The binder covers a surface of an NlpC/P60 domain-containing protein from Candidatus Omnitrophota where a helix and the loop after it lie beside a set of strands. Aliphatic side chains and glycines make up much of this patch, along with several arginines. The starting design, a minibinder of 63 residues, meets it mainly through its first helix and first strand. Every structure and every effect on binding described here comes from computation rather than measurement.

Target sequence: MQTTEQLSEIRGVSVGTGKAHLRDVEQFIIGKYLGLPYRHRGRSLEGLDCWGFLKLVYADLGVRLFDIEDLEYSKIWGAQGKDYFKEHYFHDWVSVKTPEMLDGVLFVNSRKIANHAGIILSNGRFIHCARPGVIISRINDPSWQTKIEGFYRLKDRIC

Starting binder sequence: MTLELTLEQAQEFVMTAIDKDFDVITNIGTREDGSRPLRVEMTNPEKAIDVTIPLKKKNGKLF

Modelled complex:
Amino acid sequence: MQTTEQLSEIRGVSVGTGKAHLRDVEQFIIGKYLGLPYRHRGRSLEGLDCWGFLKLVYADLGVRLFDIEDLEYSKIWGAQGKDYFKEHYFHDWVSVKTPEMLDGVLFVNSRKIANHAGIILSNGRFIHCARPGVIISRINDPSWQTKIEGFYRLKDRIC
Amino acid sequence: MTLELTLEQAQEFVMTAIDKDFDVITNIGTREDGSRPLRVEMTNPEKAIDVTIPLKKKNGKLF
Repeated sequence: MQTTEQLSEIRGVSVGTGKAHLRDVEQFIIGKYLGLPYRHRGRSLEGLDCWGFLKLVYADLGVRLFDIEDLEYSKIWGAQGKDYFKEHYFHDWVSVKTPEMLDGVLFVNSRKIANHAGIILSNGRFIHCARPGVIISRINDPSWQTKIEGFYRLKDRIC
Repeated sequence: MTLELTLEQAQEFVMTAIDKDFDVITNIGTREDGSRPLRVEMTNPEKAIDVTIPLKKKNGKLF
């Protein structure tokens, strides 16, 4: 059984509300997503990639994120060596210096090209869908901290 | 310490640990038997708890 449409009931819980509301959102995200498997271009609970995870989490909160799957795939990924991930997915976000709950964290590969993202949680943690699946990691973990490009917050809320 | 939990139980375990203000992180591996151990680390005292989450499919869906 899925917890079907209690999702609409949490859409009123928004970024920047009191800590009690954010704890409930954090627990909901973990309860729904932790341990789910990775799938390249995955956009469902049966498999997610990093952006698919952010998209589904924000959809649960009533916010529709841009998705590159809505565009012709070859135009975007055929231009290797370009920072297309950041330019397309994070266009509607603003850089922030101090991350807050639900902010995005953006990571770069060894060539300093953005290619991975996660959602900020409490106590210096973030939740993200990496190759092993949806996991919780620490921002100050050396394997992640050295790859951080920056922290981001949506300019607007839609829905 | 190794716990054999369903995915739902592992999620509840992690939420309980966070609710009690433990500093929790997770990691996922894959064993030869197809299970996906979920390593849960808690700070102070720092202890690793391996939680096994089986990756199973039924009718083409994960559960």

The first design combines V14L and D19S in the binder's first helix and is predicted to bind more weakly than the start. Originally, V14 rests against target I30 and L34, while D19 forms a salt bridge with target R23. The mutant cannot be placed reliably on the target. A larger leucine may crowd the hydrophobic contact, and serine gives up the charge, but their effects cannot be separated.

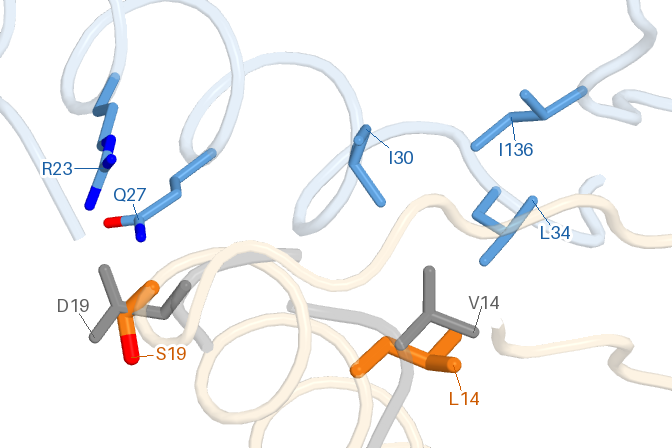
V14L and D19S beside target R23, I30 and L34, with old side chains in gray, new ones in orange and target residues in blue. These views use one predicted model apiece and draw its polar contacts as dashes; only those that persist from model to model count as bonds in the text.

D23S, in the first strand, also weakens predicted binding. The aspartate pairs with target R138, and with serine there is no dependable model of the complex. Since this mutation is made alone, it suggests that a negative charge here helps to anchor the binder.

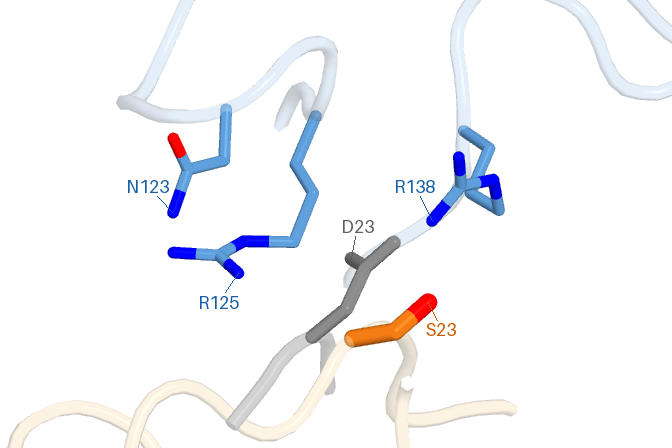
D23S, overlaid on the earlier design's pose, with target N123, R125 and R138.

With the loop mutations D21P and F22Y, predicted binding is essentially unchanged. D21 only grazes target N123, and proline makes no lasting contact; either aromatic ring at position 22 just brushes target R125. The binder shifts, bringing its I18 against target I30 and its L38 against target L34, without net benefit. The start remains the best design so far.

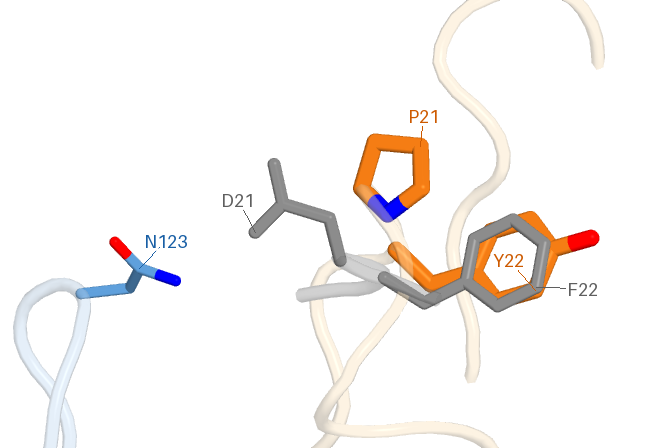
D21P and F22Y near target N123.

A design carrying N27R in the first strand and K57H in a loop is predicted to bind more tightly. N27 has no persistent partner, whereas arginine lightly touches target I135; position 57 makes no stable contact before or after. The binder again shifts, so that its M15 gains a backbone hydrogen bond to target Q27 and its L38 meets target L34. The gain may come from this repositioning, and both mutations are carried forward.

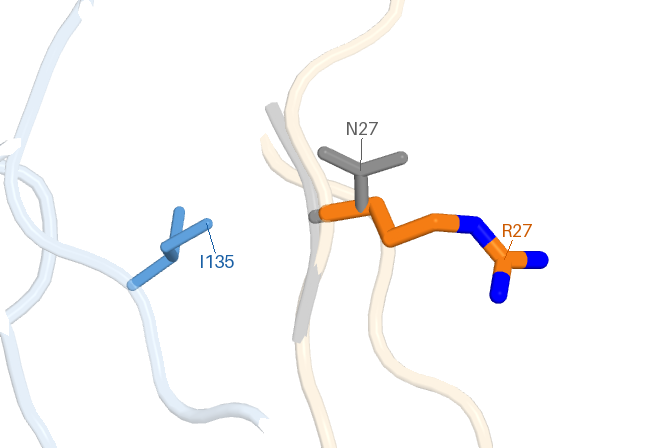
N27R next to target I135.

Adding M15S and F63Q makes no appreciable difference to predicted binding. On the helix, M15 spans target Q27, I30 and G31, while serine keeps only the I30 contact. At the binder's C-terminus, glutamine loses the contact that F63 makes with target P37. These losses seem to cost little, but neither mutation is kept.

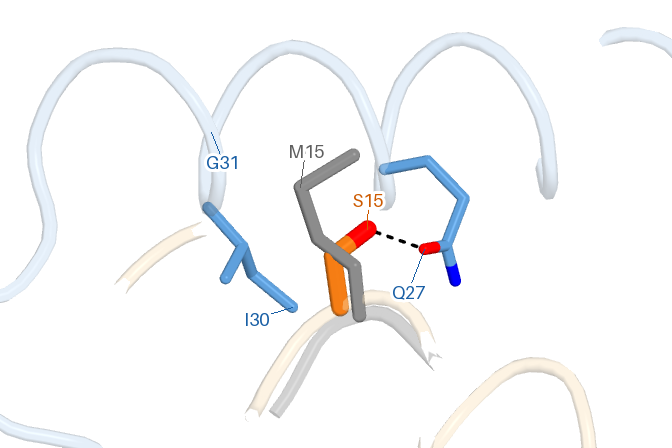
M15S facing target Q27, I30 and G31.

V14L paired with L38Y, in the second strand, is predicted to bind much more weakly. Binder V14 and L38 both lie against target L34, and V14 also touches target I30. Enlarging both leaves no credible docked arrangement, perhaps because there is little spare room around that target leucine.

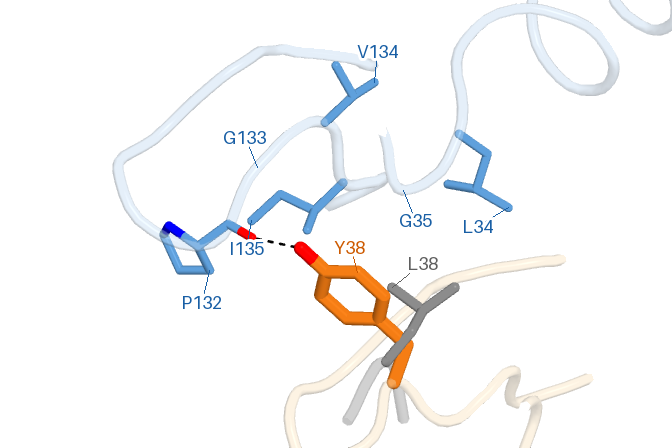
L38Y with target L34, G35 and the stretch from P132 to I135.

The single helix mutation L7Y causes a large drop in predicted binding. L7 sits on target G35, where the absence of a side chain allows a close approach to the backbone. The tyrosine variant has no well-defined position on the target, suggesting that a rigid, bulky ring fits this spot poorly.

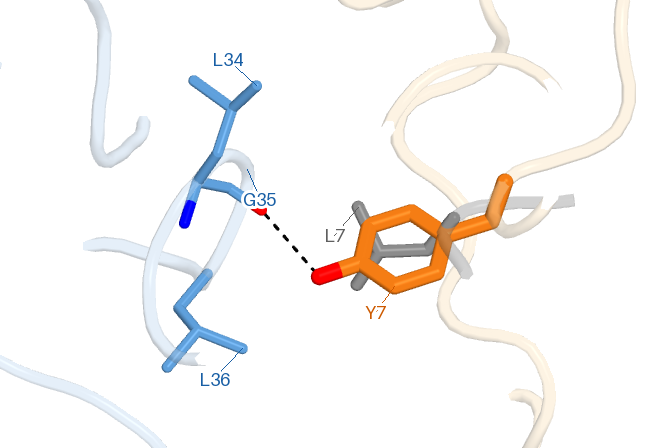
L7Y beside target L34, G35 and L36.

The design with I28S and L38I, in the first and second strands, is expected to bind more weakly. I28 covers target P132, G133 and I135, and L38 contacts target L34. Serine removes much of the nonpolar surface at one position and isoleucine moves the branch point at the other. Either could matter, as the mutant's placement is too uncertain to show new contacts.

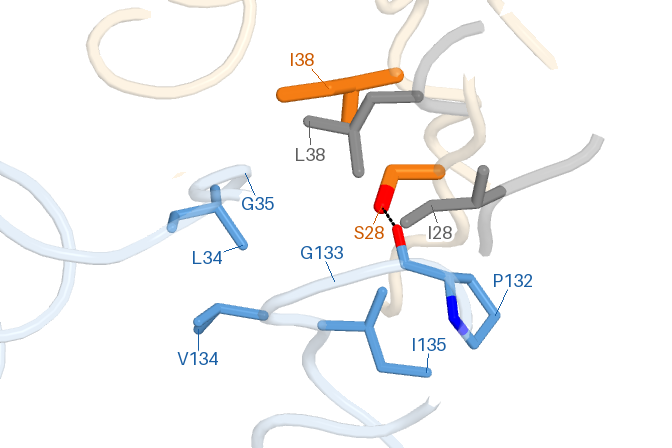
I28S and L38I with target L34, P132, G133 and I135.

M15F together with I25P gives far weaker predicted binding. M15 lies along the target helix and I25 against target S137 and R138, but the mutant yields no trustworthy complex. Proline lacks an amide hydrogen and tends to distort strands, while phenylalanine may be too bulky against the helix; both explanations are plausible.

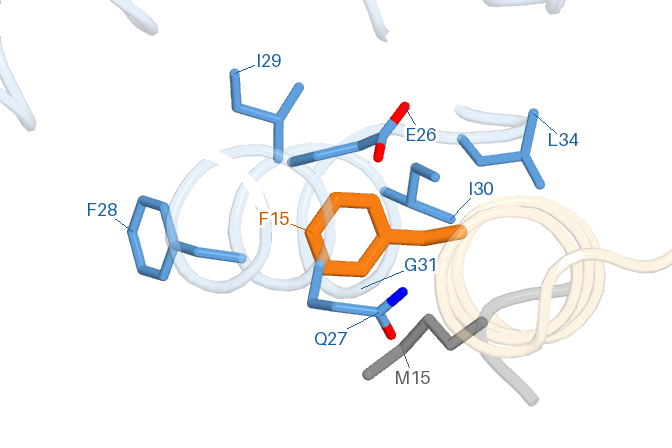
M15F, overlaid on the earlier design's pose, among target residues including Q27, I30 and G31.

Mutating neighbouring helix positions with V14Q and M15A likewise produces a design predicted to bind much more weakly. Both original side chains touch target I30, and their replacements leave the binding mode unresolved. Because a small serine is tolerated at position 15, the likelier cause is a polar glutamine facing target I30 and L34, although V14Q is not tested alone.

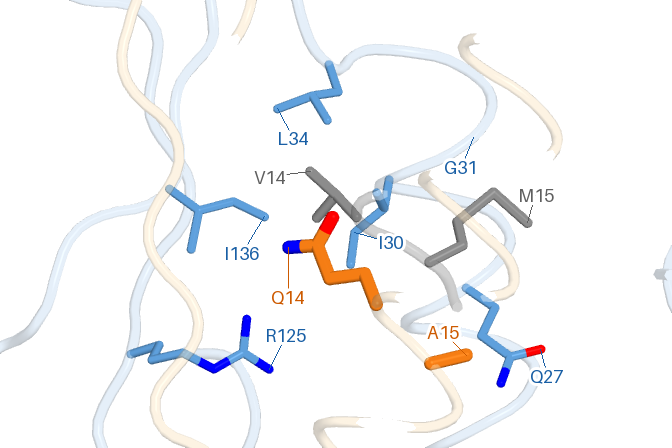
V14Q and M15A opposite target Q27, I30, G31 and L34.

With M15I alone, the binder is predicted to bind much more tightly. Isoleucine retains the packing against target Q27 and I30, but loses the contact with target G31 and the backbone hydrogen bond. The contacts themselves do not explain the gain. A compact, branched side chain may fit more snugly than flexible methionine while burying more surface than serine. This becomes the best design so far.

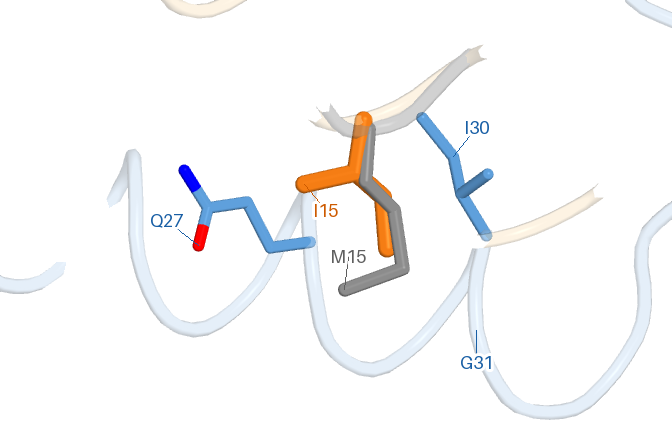
M15I against target Q27, I30 and G31.

Predicted binding falls steeply when Q11T in the helix is combined with K58F in a loop. Q11 lies against target G31 and L34 and hydrogen bonds to the backbone of the latter. The shorter threonine touches target I30 and G31 without making that bond, and binder V14 loses its contact with target I30. Position 58, previously without a partner, gains only a glancing contact with target G35.

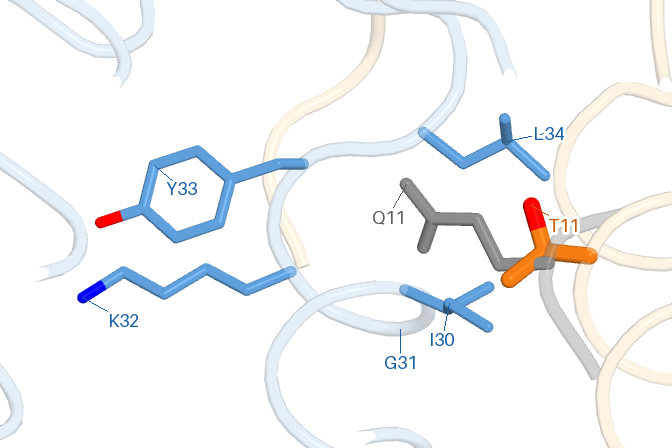
Q11T alongside target residues I30 to L34.

Q11S with D19W is also predicted to bind far more weakly. D19 makes only marginal contact with target R23 and Q27 at this stage, and Q11 supplies the hydrogen bond to target L34. No reliable complex emerges for the mutant. Serine is probably too short to reach that backbone, though the bulk of tryptophan could contribute as well.

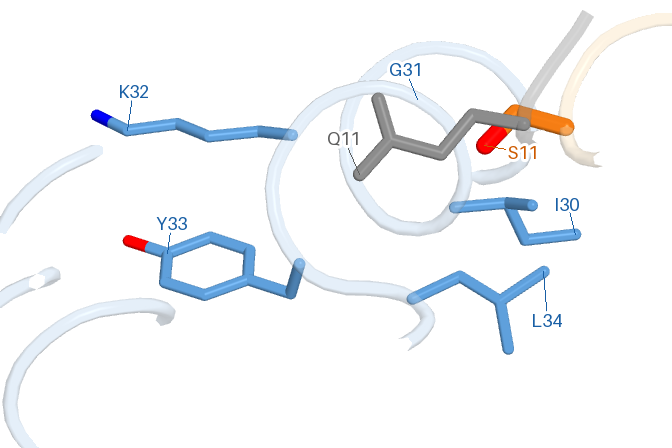
Q11S near target G31, K32 and L34.

The combination of Q11R and D50F, the latter in the third strand, tightens predicted binding. Arginine preserves the glutamine's contacts and adds a hydrogen bond to the backbone of target K32. Its long side chain carries several donors, which plausibly suit the carbonyls exposed at the end of the target helix. Neither residue at position 50 engages the target, so Q11R is the likelier contributor, though it is not isolated. Both mutations are retained.

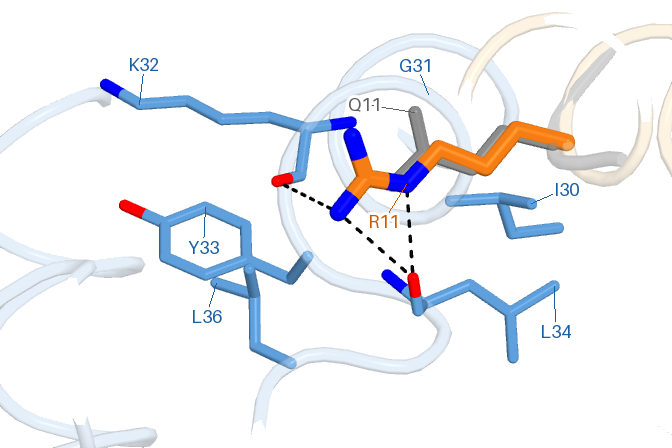
Q11R with target G31, K32, L34 and their neighbours.

T16D, in the first helix, is predicted to bind much more weakly than the best design so far. Neither threonine nor aspartate holds a contact with the target. Elsewhere, binder D23 loses a salt bridge with target R125, while binder R11 gains a hydrogen bond to the backbone of target G31 and binder L38 gains contact with target L34. The effect appears indirect, and the lost ion pair may outweigh these gains.

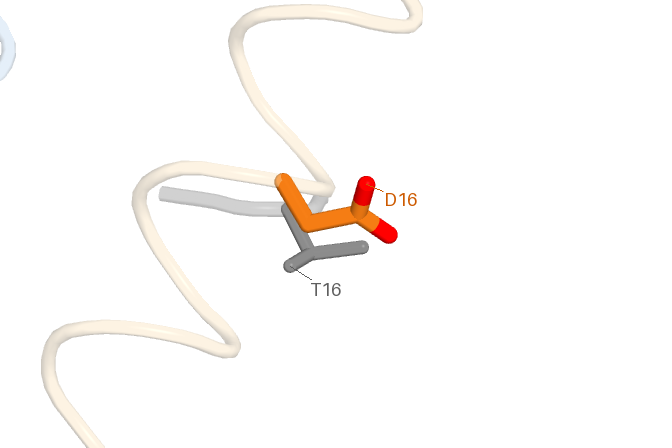
T16D, with no target residue close enough to be drawn.

The loop mutations T30I and P37A lead to weaker predicted binding. Neither position contacts the target consistently, before or after. Binder R11 gains a hydrogen bond to the backbone of target G31 and binder D19 pairs with target R23, but binder I25 and R36 lose their packing on target I136 and P132, respectively. Altered loop geometry may loosen the strand side of the interface.

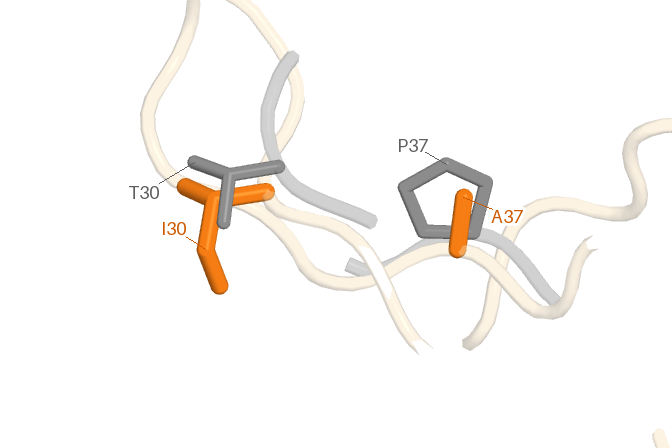
T30I and P37A, with no target residue near enough to show.

The best design overall therefore carries Q11R, M15I, N27R, D50F and K57H. It is predicted to bind much more tightly than the start, and its interface is modelled with confidence.

Final binder sequence: MTLELTLEQAREFVITAIDKDFDVITRIGTREDGSRPLRVEMTNPEKAIFVTIPLKHKNGKLF

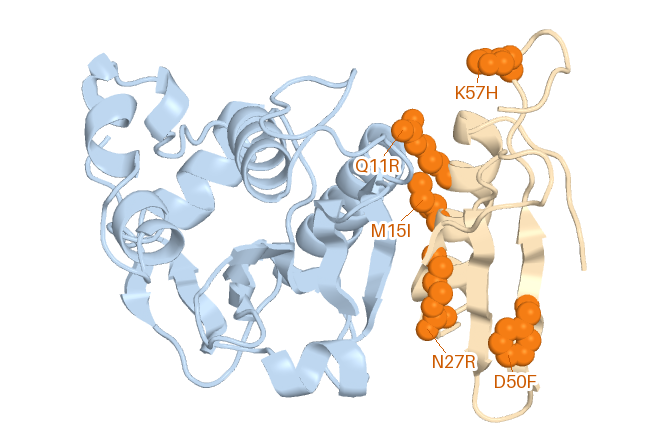
The final complex, with the target in pale blue, the binder in pale orange and side chains that differ from the start as orange spheres.

For this target, the predictions favor a binder helix with medium-sized aliphatic side chains: L7 over target G35, V14 against target L34, and I15 against target Q27 and I30. At position 11 they favor a long hydrogen bond donor, with arginine reaching the backbone of target K32 and L34. Along the binder's first strand, the preferred arrangement has an acidic D23 paired with target R125 and R138, T26 hydrogen bonded to the backbone of target I136, and R27 paired with target D141. Binder I25 and I28 add nonpolar packing along the same stretch of the target.

Single mutations argue most directly against tyrosine at binder position 7, aspartate at 16 and loss of the acid at 23. Paired mutations suggest, less certainly, avoiding short side chains at 11, larger or polar ones at 14, proline at 25, a small polar residue at 28 and replacement of the leucine at 38.